Student: The target is the addiction module toxin RelE from Verrucomicrobiota: MRLTPAPDRHNLCRVRVIKEKFLREAAPAKSKAGKWLLTWIAVVKNADWRSIRDVRATYPSADPVKVASGRMVTIFNVCGNDFRLITAIHYDKQRLYTLRFMTHADYSKNDWKKEL

The starting minibinder is: NEEEEEEENMTETEFEMKAYDILLDAMEMFLERNGINVEISEELLERLFKAVMKDKRYVRALRRYRPGDDKEKILIKFFPPVARVLAEYLAEQ

Predicted starting complex, target first:
């Protein structure tokens, strides 16, 4: 990873992860998925994400998707392609909401897209 | 192309997200107005959420709030549970 942190863009530069406990309970902490999610939480909490471009600079595969409510969600690949983490990001307030965590198979059914 | 989901039937997920967003705003405003320098931890926010969800008055207020309503008015409505939960949380530190 090339470290080129942006200079102070704003006085407050870190994303808050809402319902972080959801992720800690989504997989055993010692499992592959659990370890990946704990690392992801640490990365996000130290991120200054102002748009999908910033997200993709850290996670190139992050996928912005509009769901049935008209809301934009951002999807992360977890453990390669094993799981999907579905989030909503309020960039203006630096808040990330954890919405769903599921296997790739369940994600591909698209039921979550109609529920959100 | 998606079937149109009407806002009349807010999903549990959308309600929870709306609730956390409003409650976090309320706690931030409360702390700022009172000059209290406390980090809002995940546990503190969860305690507030649980306390609010147990009170039908607050749940109803969260459900009725719409974009365009007076945001400050709804945040101030939550100051009593914010103050109580914060005081209890800090007493345990």
């Amino acid at each position: 990873m090339r470290l080129t942190p942006a200079p102070d863009r704003h006085n407050l530069c870190r994303v808050r992860v809402i319902k972080e406990k959801f992720l800690r309970e989504a997989a055993p902490a010692k499992s592959k998925a659990g370890k990946w999610l704990l690392t992801w939480i640490a990365v996000v909490k130290n991120a200054d994400w102002r748009s999908i471009r910033d997200v993709r600079a850290t996670y190139p595969s992050a996928d912005p998707v509009k769901v049935a409510s008209g809301r934009m969600v951002t999807i992360f690949n977890v453990c390669g392609n094993d799981f999907r983490l579905i989030t909503a990001i309020h960039y203006d307030k630096q808040r990330l909401y954890t919405l769903r965590f599921m296997t790739h198979a369940d994600y591909s059914k698209n039921d979550w897209k109609k529920e959100l | 192309n998606e079937e149109e989901e009407e806002e009349e039937n807010m999903t549990e997920t959308e309600f929870e997200m709306k609730a956390y967003d409003i409650l976090l705003d309320a706690m931030e405003m409360f702390l700022e107005r009172n000059g209290i320098n406390v980090e809002i931890s995940e546990e503190l926010l969860e305690r507030l959420f649980k306390a609010v969800m147990k009170d039908k008055r607050y749940v109803r207020a969260l459900r009725r709030y719409r974009p365009g309503d007076d945001k400050e008015k709804i945040l101030i409505k939550f100051f009593p549970p914010v103050a109580r939960v914060l005081a209890e949380y800090l007493a345990e530190q």

Where do they meet?

Tutor: Mainly, the binder's first helix lies against target strands carrying Arg16, Ile18, Arg71, Ala88, Arg95, Tyr97 and Leu99, with Lys19 and Lys93 nearby. All structures and binding effects here are computed, not measured.

Student: What comes of changing the binder's phenylalanine 30 to tyrosine and glutamate 92 to serine? Neither keeps contact with the target.

Tutor: Predicted affinity is higher, so this mutant becomes the parent sequence. The new residues make no steady contact either, leaving the gain unexplained.

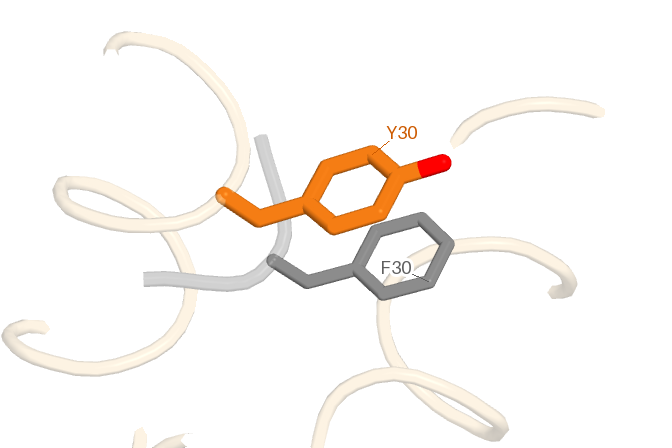
Phenylalanine 30 to tyrosine, with no target residue close enough to draw; close-ups show old side chains gray, new ones orange and target residues blue. Only one of the repeated predictions is pictured each time, with dashes for its possible hydrogen bonds; the text follows the consensus of the predictions, so the two can differ.

Student: And aspartate 21 to tyrosine, with asparagine 37 to methionine? Asp21 forms a salt bridge with target Arg95 and a hydrogen bond with Tyr97; loop residue Asn37 has no lasting partner.

Tutor: Predicted affinity is much lower, and no reliable binding arrangement emerges. Losing the carboxylate beside Arg95 is the likelier cause.

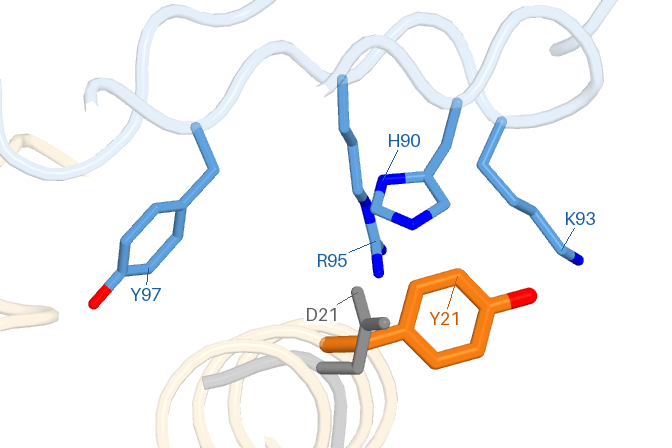
Aspartate 21 to tyrosine, near target His90, Lys93, Arg95 and Tyr97.

Student: What about methionine 17 to arginine and tyrosine 20 to glutamine? Met17 rests on target Arg71, Ala88, Tyr97 and Leu99, and Tyr20 on Ile18 and Lys19.

Tutor: The mutant has far lower predicted affinity and no dependable pose. Both replacements probably sacrifice hydrophobic packing, and arginine could repel target Arg71.

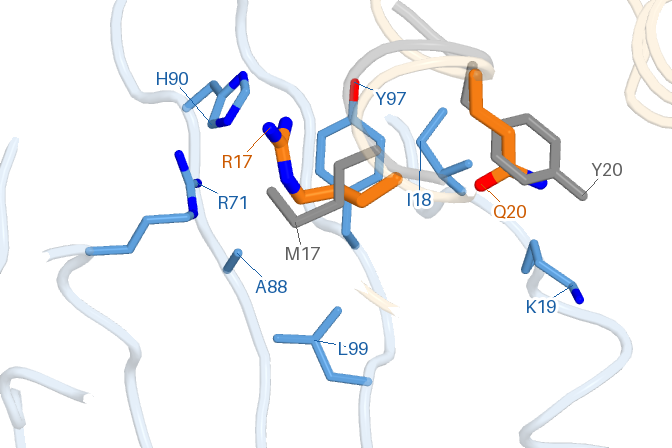
Methionine 17 to arginine and tyrosine 20 to glutamine, with target Ile18, Lys19, Arg71 and Tyr97.

Student: Take glutamate 12 to proline, glutamate 42 to serine and lysine 56 to proline. Only Glu42, in the second helix, engages the target: it bonds to the backbone of Glu20 and Lys21 and pairs with Arg24, but sits near Glu20's negative charge.

Tutor: These raise predicted affinity and are carried forward. Ser42 hydrogen-bonds to target Glu20, plausibly relieving repulsion, though the prolines could contribute without touching the target.

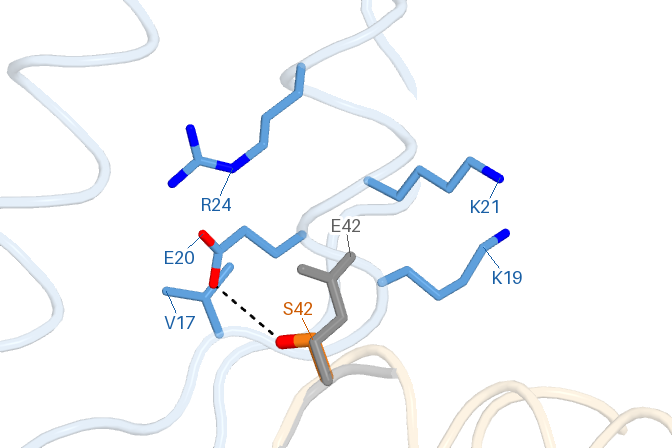
Glutamate 42 to serine, beside target Glu20, Lys21 and Arg24.

Student: How about aspartate 21 to leucine, leucine 24 to glutamine and aspartate 25 to tryptophan? All three contact target Arg95; Asp21 also reaches Tyr97, Leu24 packs against Arg16, and Asp25 pairs with Lys93.

Tutor: Predicted affinity falls sharply, and the binder's placement becomes uncertain. This basic patch presumably needs the lost acids, the leucine's packing, or both.

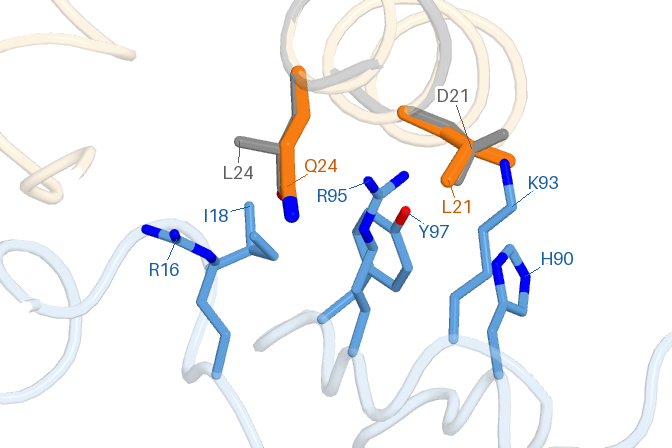
Aspartate 21 to leucine and leucine 24 to glutamine, overlaid on the parent's pose near target Arg16, Arg95 and Tyr97.

Student: And glutamate 14 to alanine with phenylalanine 79 to tyrosine? Glu14 hydrogen-bonds to target Ser69, while Phe79 is outside the interface.

Tutor: Predicted affinity is higher, and both join the parent sequence. Ala14 only grazes target Arg71, and Tyr79 makes no steady contact. Binder Thr11 gains packing on Glu115, while Thr13 loses Leu99. The Ser69 bond seems dispensable, but the gain's source is unclear.

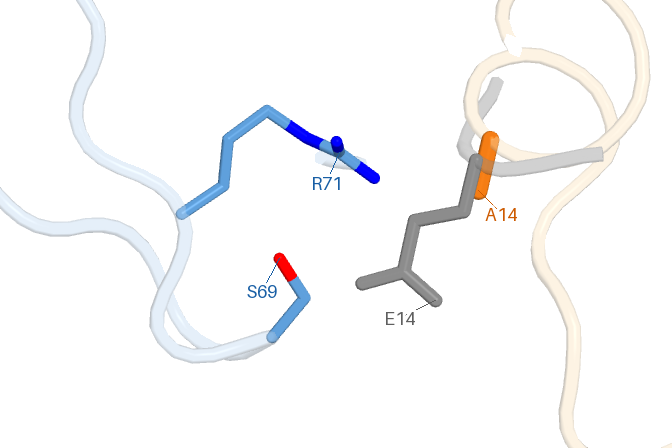
Glutamate 14 to alanine, near target Ser69 and Arg71.

Student: What of aspartate 21 to valine and glutamate 32 to methionine? Asp21 holds target Arg95 and Tyr97; Glu32 has no regular partner.

Tutor: Much lower predicted affinity follows, without a trustworthy pose. Valine's side chain offers neither charge nor hydrogen bonding, which may explain it.

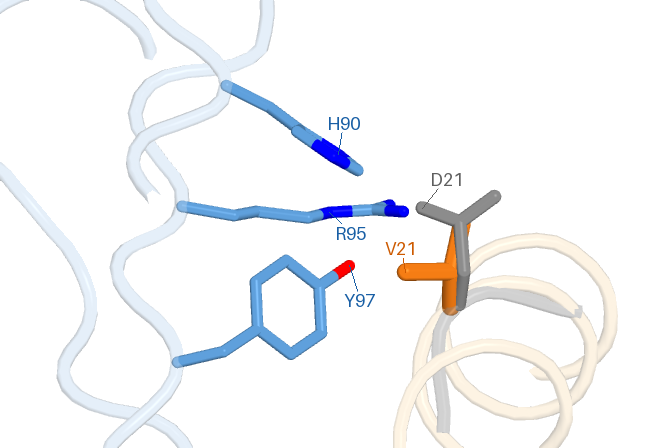
Aspartate 21 to valine, overlaid on the parent's pose beside target His90, Arg95 and Tyr97.

Student: Suppose we change glutamate 7 to alanine, glutamate 8 to alanine and leucine 75 to methionine, none a steady contact?

Tutor: Predicted affinity is essentially unchanged, so the parent sequence stays. The replacements also stay off the target, suggesting tolerant positions.

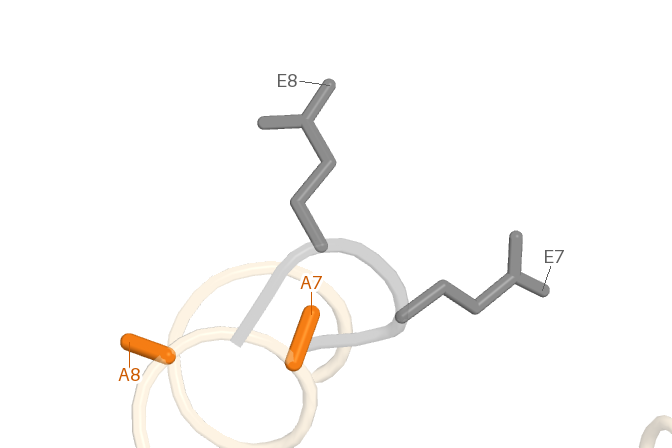
Glutamate 7 to alanine and glutamate 8 to alanine, with no target residue in drawing range.

Student: Consider glutamate 16 to alanine, leucine 24 to glutamate and glutamate 46 to tyrosine. Glu16 pairs with target Lys19, which Glu46 just brushes, and Leu24 lies against Arg16 and Arg95.

Tutor: Predicted affinity is far lower, with no convincing complex. An acid between arginines sounds attractive, but leucine may suit their hydrocarbon stems better. Losing the Lys19 salt bridge could also matter.

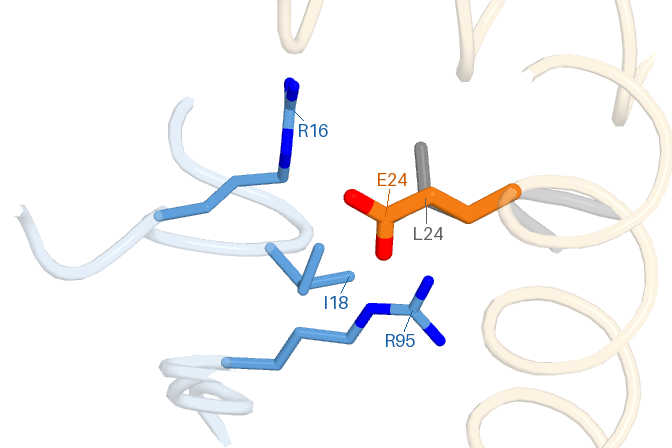
Leucine 24 to glutamate, overlaid on the parent's pose near target Arg16, Ile18 and Arg95.

Student: And glutamate 16 to leucine, leucine 24 to alanine and lysine 71 to arginine? Glu16 and Leu24 have those same partners; Lys71, in the fourth helix, sits near the like-charged target Lys93.

Tutor: This mutant's predicted affinity is much lower. Leu16 packs against target Lys19 without a salt bridge, Ala24 hardly reaches Arg95, and binder Arg71 still faces Lys93. Ser42 also loses its hydrogen bond. These losses apparently outweigh gains elsewhere, including a salt bridge from Glu28 to target Arg16.

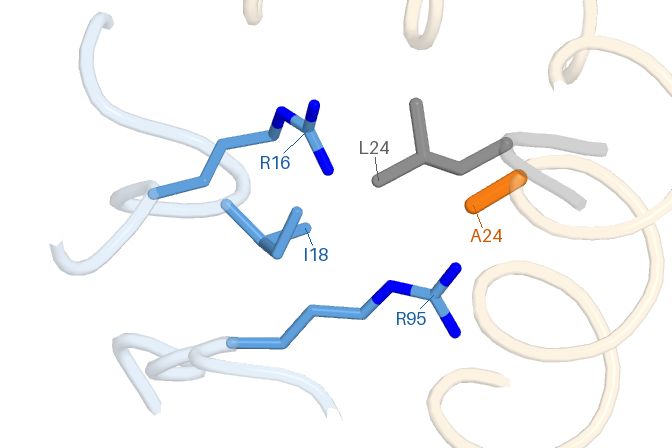
Leucine 24 to alanine, with target Arg16, Ile18 and Arg95.

Student: What happens with glutamate 16 to aspartate, methionine 17 to asparagine and glutamate 28 to isoleucine? The glutamates pair with target Lys19 and Arg95 respectively, and Met17 covers the patch around Tyr97.

Tutor: Predicted affinity drops steeply, and the pose is unresolved. Shorter side chains at 16 and 17 may miss their partners, and isoleucine cannot form a salt bridge.

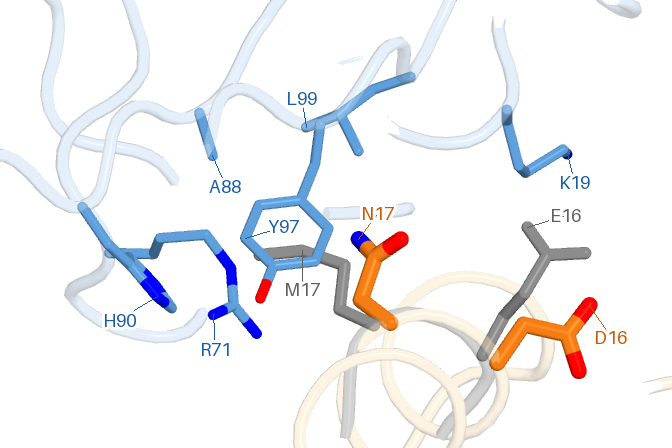
Methionine 17 to asparagine and glutamate 16 to aspartate, overlaid on the parent's pose near target Lys19, Tyr97 and Leu99.

Student: How about aspartate 21 to tyrosine, glutamate 28 to glutamine and serine 42 to leucine? Both acids pair with target Arg95, and Ser42 bonds to Glu20.

Tutor: The prediction is for far lower affinity, with no settled placement. Stripping negative charge from around Arg95 is a likely cause, and leucine cannot keep serine's hydrogen bond.

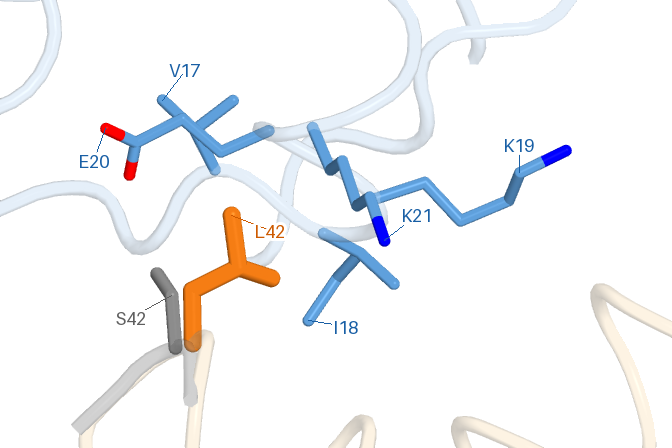
Serine 42 to leucine, overlaid on the parent's pose beside target Lys19, Glu20 and Lys21.

Student: And lysine 50 to glutamate, leucine 75 to methionine and proline 80 to leucine, all outside the interface?

Tutor: Predicted affinity is higher, making this the parent sequence. The replacements make no steady contacts that explain it. Removing a proline might stabilize the fourth helix, and added negative charge might suit the basic site.

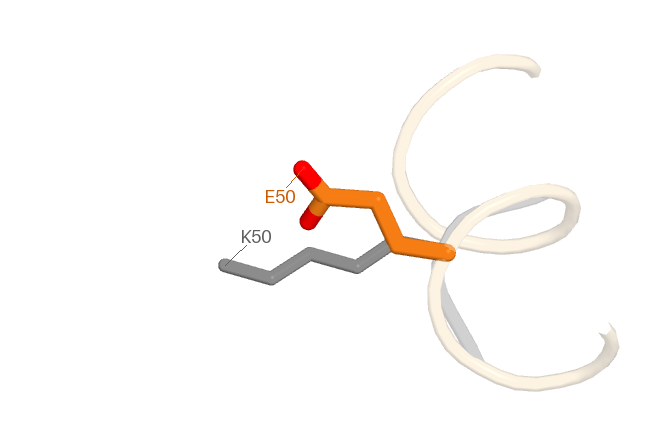
Lysine 50 to glutamate, with no target residue near enough to draw.

Student: What about threonine 13 to alanine and glutamate 16 to lysine? Thr13 hydrogen-bonds to target Arg100 and packs against Leu116; Glu16 pairs with Lys19.

Tutor: Together they lower predicted affinity. Ala13 only skims target Glu115 and Leu116, and Lys16 puts positive charge beside Lys19. Either could be responsible, despite new contacts elsewhere, such as Asp21 with target His90.

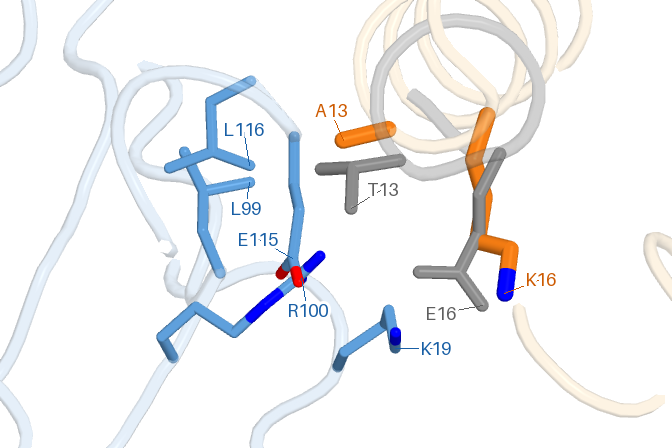
Threonine 13 to alanine and glutamate 16 to lysine, with target Lys19, Arg100, Glu115 and Leu116.

Student: Take leucine 24 to glutamine, glutamate 39 to leucine and glutamate 46 to lysine. Leu24 packs against target Arg16 and Arg95, Glu39 has no steady partner, and Glu46 brushes Lys19.

Tutor: Predicted affinity is much lower, and no credible pose remains. Glutamine probably packs less well than leucine, while Lys46 might repel target Lys19.

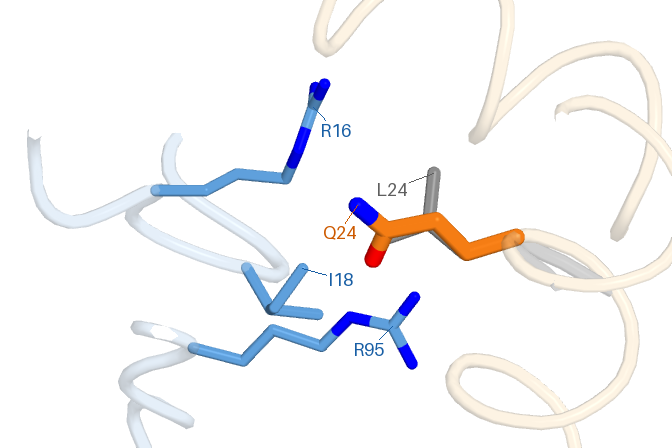
Leucine 24 to glutamine, overlaid on the parent's pose near target Arg16, Ile18 and Arg95.

Student: And aspartate 21 to leucine with aspartate 25 to glutamate? Both now pair with target Lys93 and Arg95, and Asp21 also bonds to Tyr97.

Tutor: A large fall in predicted affinity comes with an unreliable pose. Position 25 keeps its charge, so losing Asp21 is the stronger suspect.

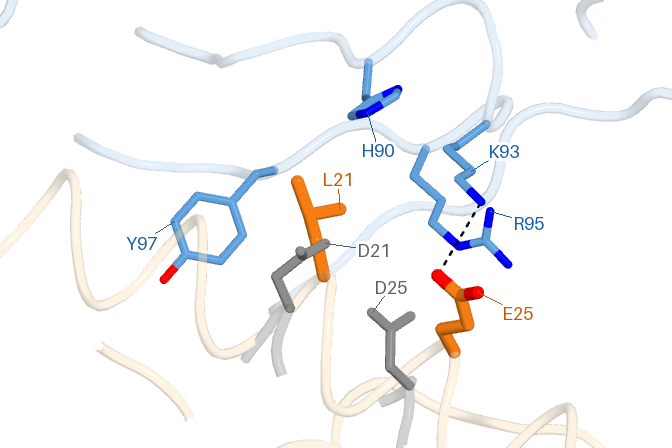
Aspartate 21 to leucine and aspartate 25 to glutamate, with target Lys93, Arg95 and Tyr97.

Student: What of methionine 17 to glutamine and glutamate 39 to aspartate? Met17 touches target Arg71, Ala88, Tyr97 and Leu99; Glu39 lies in a loop without a partner.

Tutor: Predicted affinity is lower. Gln17 keeps target Tyr97 and Leu99 but loses Arg71 and Ala88, while Asp39 stays unengaged. A polar amide seemingly fits this patch less well than methionine.

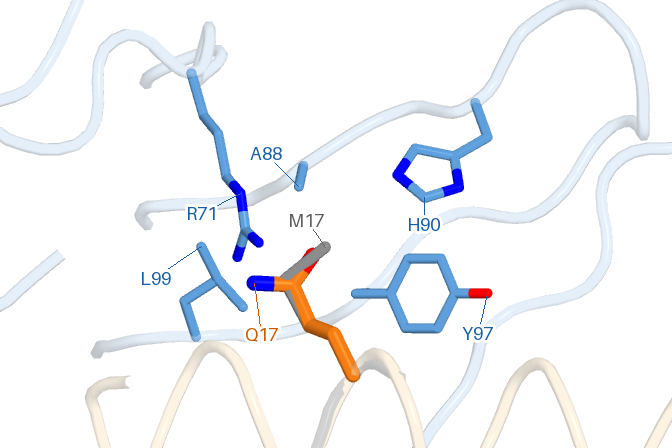
Methionine 17 to glutamine, among target Arg71, Ala88, Tyr97 and Leu99.

Student: Which design comes out best?

Tutor: The parent sequence that gained Glu50, Met75 and Leu80, which also carries Pro12, Ala14, Tyr30, Ser42, Pro56, Tyr79 and Ser92. Its predicted affinity is far higher than the starting design's, and its interface is confidently modelled: NEEEEEEENMTPTAFEMKAYDILLDAMEMYLERNGINVEISSELLERLFEAVMKDPRYVRALRRYRPGDDKEKIMIKFYLPVARVLAEYLASQ

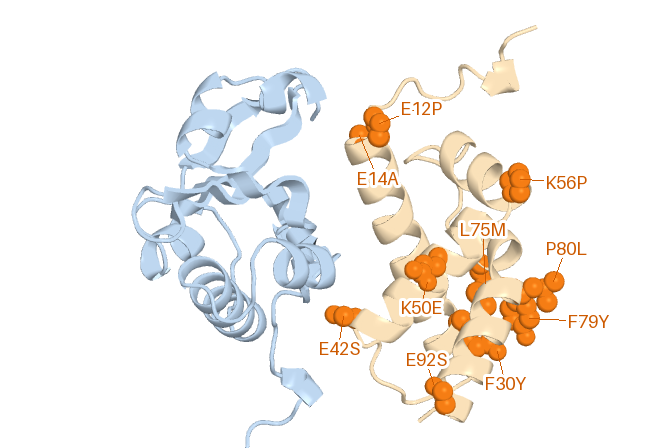
The final complex, with the target pale blue, the binder pale orange and side chains that differ from the start as orange spheres.

Student: So what does this target want from a binder?

Tutor: The predictions favor a helix combining acids with hydrophobic packing. Binder Asp21, Asp25 and Glu28 meet target Arg95, with the aspartates also reaching Lys93, and Glu16 pairs with Lys19. Met17 covers the patch around Tyr97, Tyr20 rests on Ile18 and Lys19, and Leu24 lies against Arg16 and Arg95.

At the edges, they favor small hydroxyl side chains: Thr13 by target Arg100 and Ser42 by Glu20. Binder Ile40 adds a backbone hydrogen bond to Arg16.

They argue against uncharged residues at binder position 21, polar ones at 17, small or polar ones at 24, and positive charge facing target Lys19. Every mutant combines replacements, so each single preference remains an inference.